Client: The target is a WXG100 family type VII secretion target from Lentzea, possibly one domain of it: MLNERAQQRYGAFVGAMDFVEELLVPLEKLINSMSEKPGKAGSWRVATPDQLKGYLRTARNDLSTLRDQAKRHEINLKAKEWGA

The starting design is an 81-residue minibinder: QKNKKLSDDDKMEKAQKKAFKSLFAFIIQFVKSMMQQKGKKKTSKKLKKILKIVEESEDEESEEDPMEILAEIFRILLRIL

Predicted structure:
Amino acid sequence: MLNERAQQRYGAFVGAMDFVEELLVPLEKLINSMSEKPGKAGSWRVATPDQLKGYLRTARNDLSTLRDQAKRHEINLKAKEWGA
Amino acid sequence: QKNKKLSDDDKMEKAQKKAFKSLFAFIIQFVKSMMQQKGKKKTSKKLKKILKIVEESEDEESEEDPMEILAEIFRILLRIL
């Protein structure tokens, strides 16, 4: 029998990743509305909107990889329970 | 990395750490850029709160689940949106 507690946490984790990815959409919309030169604190350089899109793309790619690994992990857990 | 075959658990853990690291990096840069955009917006305090939350989570002494930390950050961001 599969460990139900571990599987529930696993499913909740994947669901939370989906939720985070959904919330990145309105953040991307905000980035598209940003001016190219922020108001400047002067003492540090901030990412431009294009650079922010780069960070966002990297995060989305890593989330996609994580989701794939989480799905493979769940499949392997089910296979082990089947063989037991 | 090279001479060892990663188990599924190791691959999952590695992917998890990488995803949280890039998400937090994005959040930090996004918040810093937002703080520069608004000149006088009330959102500045909420944005600073997000930065503190991220900094505390990166101390590795935090016991909190990274997903709970993200949920709190997005909860604050939704109040700005």

Where does it sit?

Consultant: Along a largely hydrophobic face of the target's helices, which it covers with its own first and third helices. Structures and outcomes here are computed rather than measured, with shifts in binding reflecting how a prediction model rates each variant's interface.

Client: In the binder's first helix, Q36 touches target K40 and V46. What does Q36->A do?

Consultant: Predicted binding is about the same. Alanine retains V46, so reaching K40 seems dispensable. The starting design remains the parent, the one we build on.

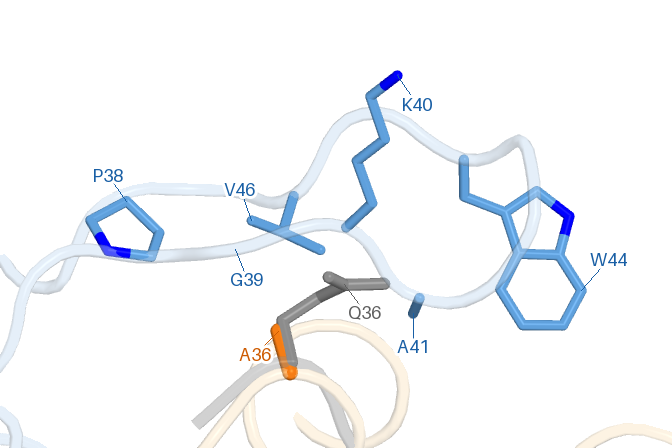
Binder Q36->A near target K40 and V46, with the old side chain gray, the new one orange and target residues blue. Each close-up shows one of several predicted models, with close polar atoms joined by dashes; only those that persist from model to model count as bonds in the text.

Client: Binder A15 rests against target L66 and Q69. What about A15->S?

Consultant: It is predicted to bind much like the parent. Serine keeps L66 and loses Q69, apparently at little cost here.

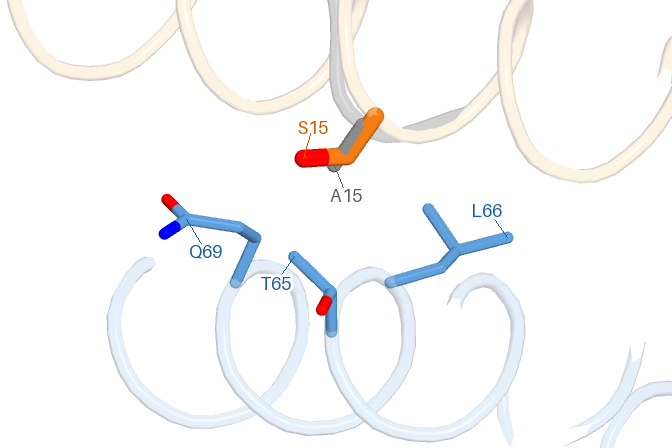
Binder A15->S beside target T65, L66 and Q69.

Client: And K18->R, where the binder's lysine lies against target D62?

Consultant: Expected binding holds steady. Arginine also meets D62, plausibly because it is similarly long and positive.

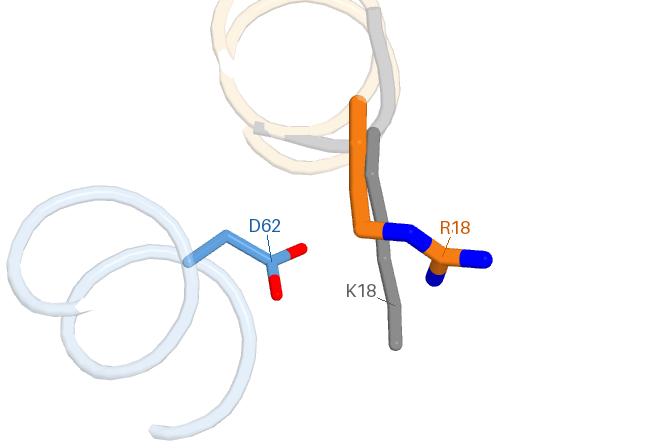
Binder K18->R beside target D62.

Client: Binder K11 only grazes target Q69. Does K11->E matter?

Consultant: Predicted binding hardly moves. Glutamate grazes Q69 too, probably too peripherally for charge to count.

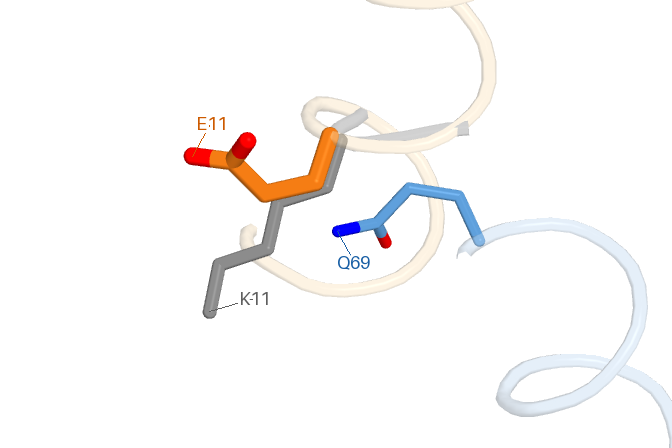
Binder K11->E near target Q69.

Client: In the third helix, binder F74 covers target V20, L23, L24 and L27. How does F74->L fare?

Consultant: About equally, by prediction. Leucine reaches only V20 and L23, but binder L78 picks up target P26 and L27 as binder L81 loses them. The patch seems to tolerate rearranged packing.

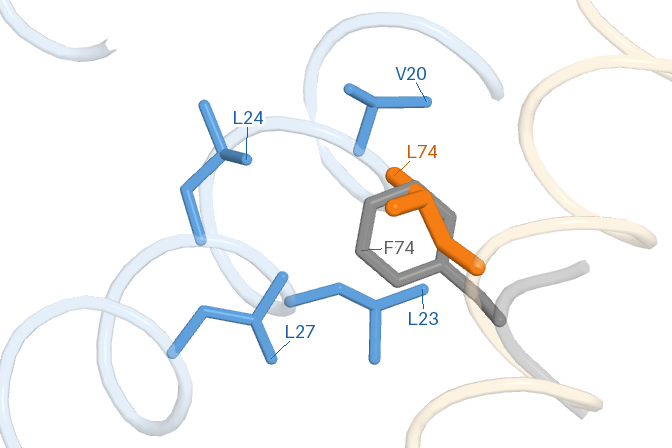
Binder F74->L among target V20, L23, L24 and L27.

Client: Binder M34 touches the target's own M34. What about M34->F?

Consultant: Modelled binding is comparable. The ring merely brushes target L30 and M34, so its bulk apparently adds little.

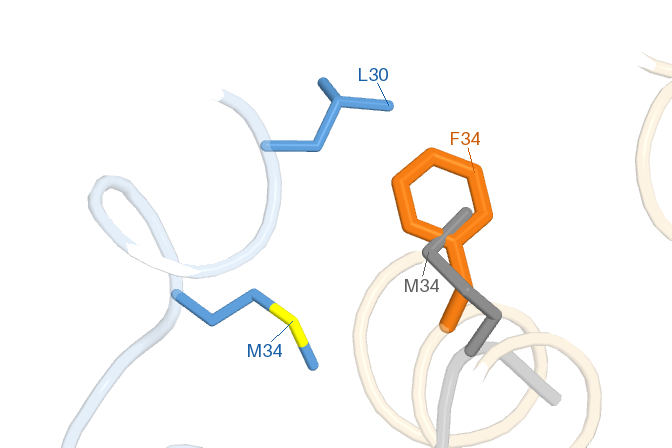
Binder M34->F near target L30 and M34.

Client: Take F30->L/L70->V. Binder F30 contacts target L27, L30 and I31, while binder L70, in the third helix, skims target V20.

Consultant: This design is predicted to bind more tightly and becomes the parent. The new leucine meets target L27, I31 and L52, and the valine settles against V20. Binder M67 gains target V20 and binder F74 gains target F19, though the first helix loses some contacts. Smaller hydrophobic side chains may let the helices fit better, but neither change can be credited alone.

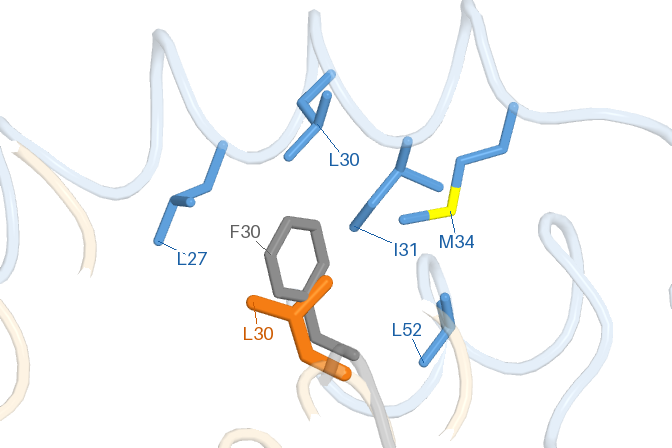
Binder F30->L among target L27, L30, I31 and L52.

Client: Binder E64 sits in a loop without lasting target contact. What does E64->N do?

Consultant: It leaves predicted binding level with the new parent. Asparagine finds no steady partner either, which probably explains the indifference.

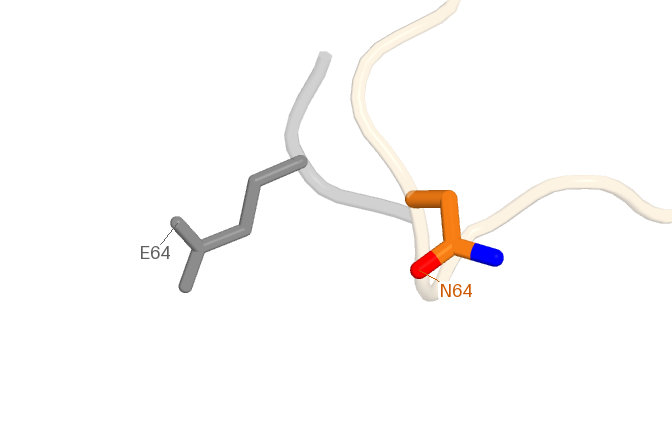
Binder E64->N, with the old binder overlaid on the new pose and no target residue close enough to draw.

Client: And Q16->E/Q36->M? Binder Q16 touches target L66, and binder Q36 now skims target P38, W44 and V46.

Consultant: No real difference in binding is predicted. Glutamate keeps L66, and methionine lies against target A41 and V46. Extra packing at this edge seems to offer little.

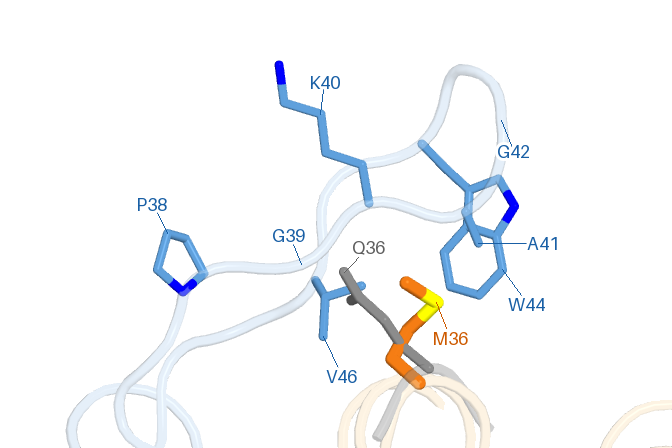
Binder Q36->M near target P38, A41, W44 and V46.

Client: In this parent, binder K18 both leans on target D62 and forms a salt bridge with it. What about K18->I?

Consultant: Tighter binding is predicted, and the change is carried forward. Isoleucine touches D62 without the bridge. Binder D8, Q16 and L81 gain packing against target H73, F13 and L23, respectively. Since arginine made no difference earlier, a compact nonpolar side chain may seat the helix better than a flexible charged one, though the local contact doesn't explain the gain.

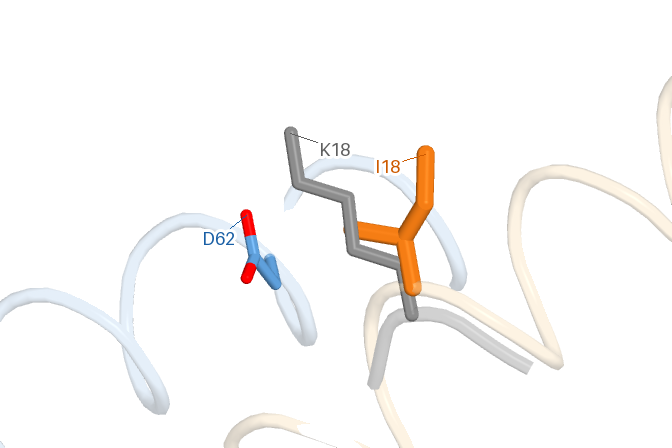
Binder K18->I beside target D62.

Client: Consider D8->Q/A15->S. Binder D8 hydrogen-bonds to target H73 and N76, and binder A15 still meets target L66 and Q69.

Consultant: The pair is predicted to bind more weakly, so the parent stays. Glutamine loses those hydrogen bonds and only brushes target Q69, R72, H73 and N76, while serine keeps alanine's neighbours. The lost bonds could matter, but this design cannot separate the changes.

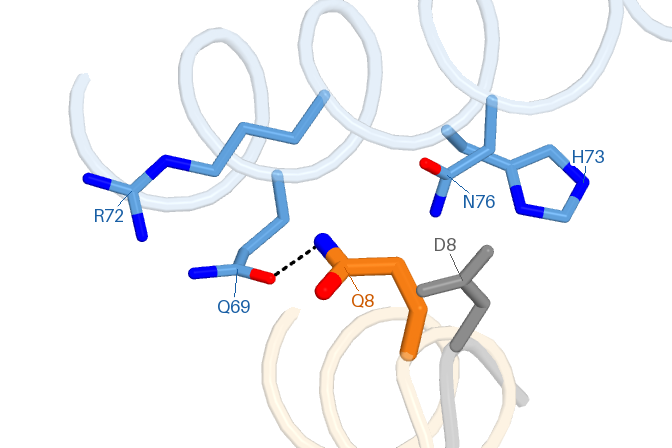
Binder D8->Q near target Q69, R72, H73 and N76.

Client: What of A15->S/E64->N, involving that same alanine and the loop position with no steady partner?

Consultant: Predicted binding weakens. Serine still meets target L66 and Q69 and asparagine stays free, but binder L30 loses target L27 and I31. Suspicion falls on serine, which both weakened designs share.

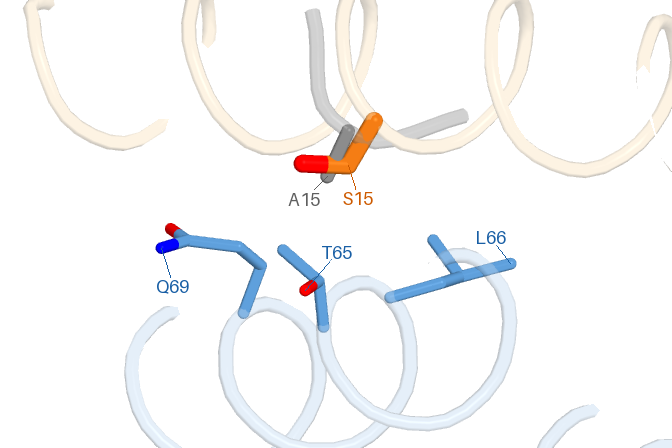
Binder A15->S with target T65, L66 and Q69.

Client: And D8->Q alone, replacing the aspartate bonded to target H73 and N76?

Consultant: It is expected to bind about as well as the parent. Glutamine rests on H73 without the hydrogen bonds, so they appear dispensable.

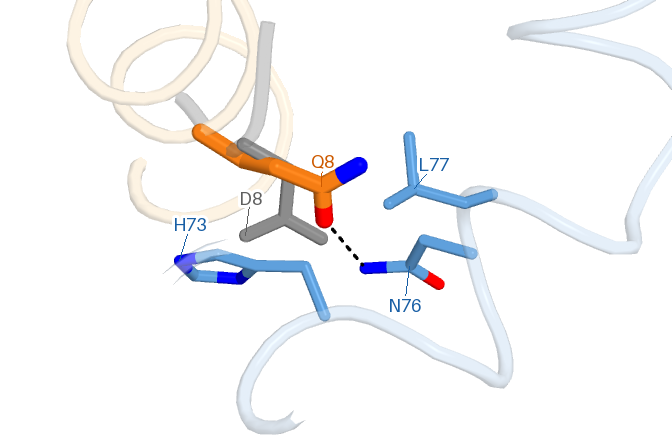
Binder D8->Q near target H73, N76 and L77.

Client: Then A15->S alone, against target L66 and Q69 in this parent?

Consultant: That is predicted to bind more weakly. Serine retains those neighbours, yet binder L30 again loses target L27 and I31, and binder F74 loses target F19, despite new hydrogen bonds elsewhere. The starting design tolerated this change, so perhaps the helix as now seated has less room for a polar hydroxyl. A harmless change needs checking again once the parent changes.

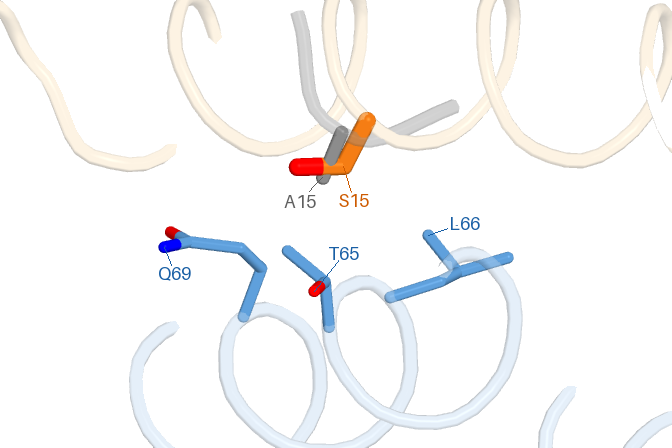
Binder A15->S facing target T65, L66 and Q69.

Client: Binder S33 hydrogen-bonds to the backbone of target A47. What happens with S33->A?

Consultant: Computed binding is essentially unchanged. Alanine gives up the bond and touches target L52, possibly an even trade.

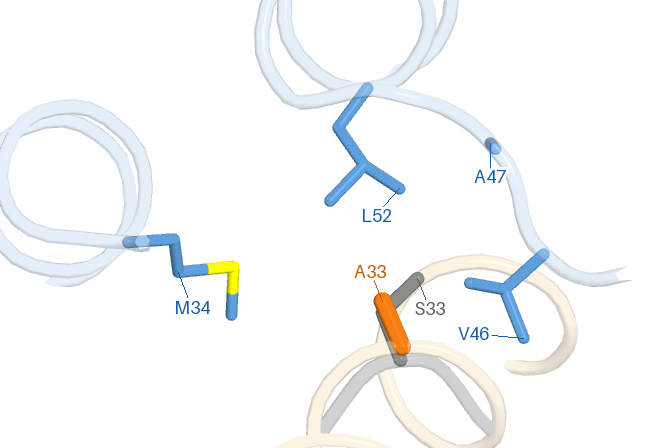
Binder S33->A near target A47 and L52.

Client: What about Q36->A/E64->N? Neither binder residue has a steady target contact in this parent.

Consultant: The prediction is for similar binding. Alanine meets target V46, binder S33 gains target L52, and asparagine stays unengaged. Both changed positions again look peripheral.

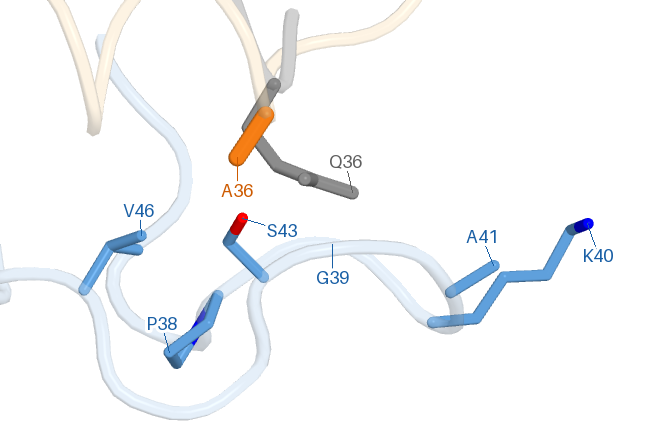
Binder Q36->A near target K40, A41 and V46.

Client: And D9->M/Q37->R? Binder D9 lightly touches target L77, K80 and W82, and binder Q37, in a loop, contacts target M34.

Consultant: Weaker binding is predicted, and the pair is dropped. Methionine lies against target R9, while arginine keeps M34 and hydrogen-bonds to the backbone of target S35. However, binder A15 loses target L66 and Q69, and binder I18 loses target D62. New contacts at the ends may pull the helix's middle away, though either change could be responsible.

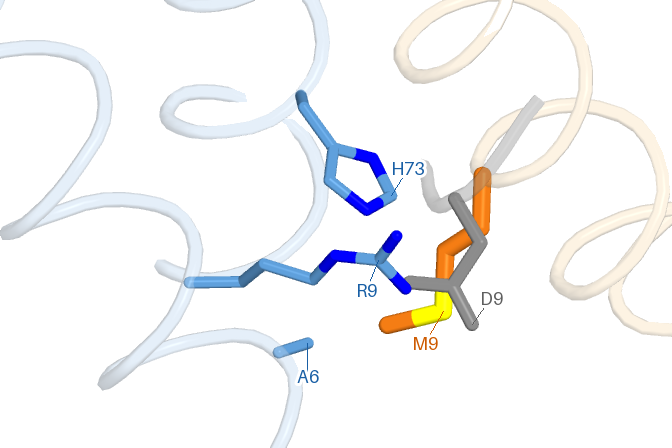
Binder D9->M near target A6, R9 and H73, with the old binder overlaid on the new pose.

Client: How about K11->N/M12->F? Binder K11 skims target Q69 and H73, and binder M12 nestles among target F13, L66, Q69, A70, L77 and W82.

Consultant: Predicted binding roughly matches the parent's. Asparagine grazes Q69, and phenylalanine keeps methionine's partners while adding H73. The pocket seems to accept either large hydrophobic side chain.

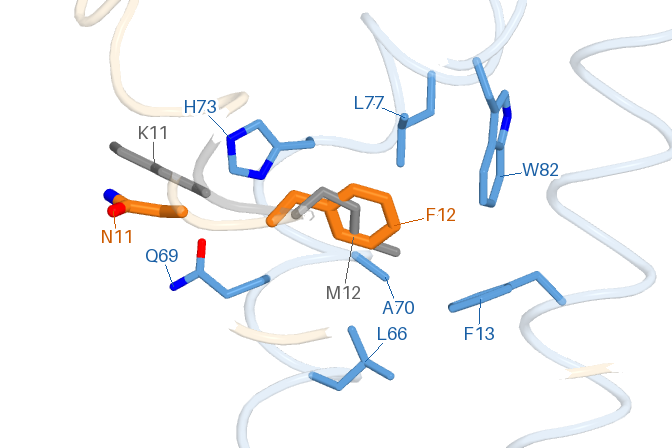
Binder K11->N/M12->F with target F13, L66, Q69, H73 and W82.

Client: Which design comes out best overall?

Consultant: The one carrying F30->L/L70->V and K18->I, predicted to bind more tightly than the start: QKNKKLSDDDKMEKAQKIAFKSLFAFIIQLVKSMMQQKGKKKTSKKLKKILKIVEESEDEESEEDPMEIVAEIFRILLRIL

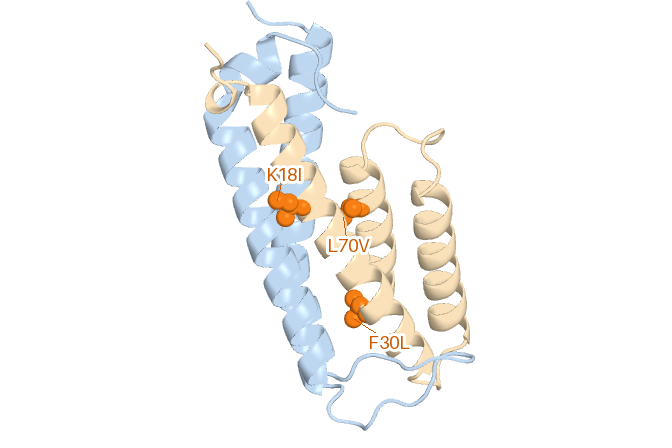
The final complex, target pale blue and binder pale orange, with the side chains from K18->I/F30->L/L70->V as orange spheres.

Client: So what does this target want from a binder?

Consultant: The predictions favor well-fitted hydrophobic side chains along its helices. On the binder's first helix, that means methionine or phenylalanine at 12 near target F13 and L66, alanine at 15, and isoleucine at 18 beside target D62, which binder S22 hydrogen-bonds. Binder F26 and L30 cover the patch around target I31. Binder M67, V70, F74, L78 and L81 follow the target's stripe from F13 to L30. Leucine at 30 and valine at 70 are favored as a pair, and several of the other positions are supported only by their contacts.

Binder positions 8, 11, 33, 34, 36 and 64 appear more forgiving. The predictions argue against serine at 15 in the improved design and against D9->M/Q37->R together, both of which gain contacts elsewhere while loosening the first helix's packing.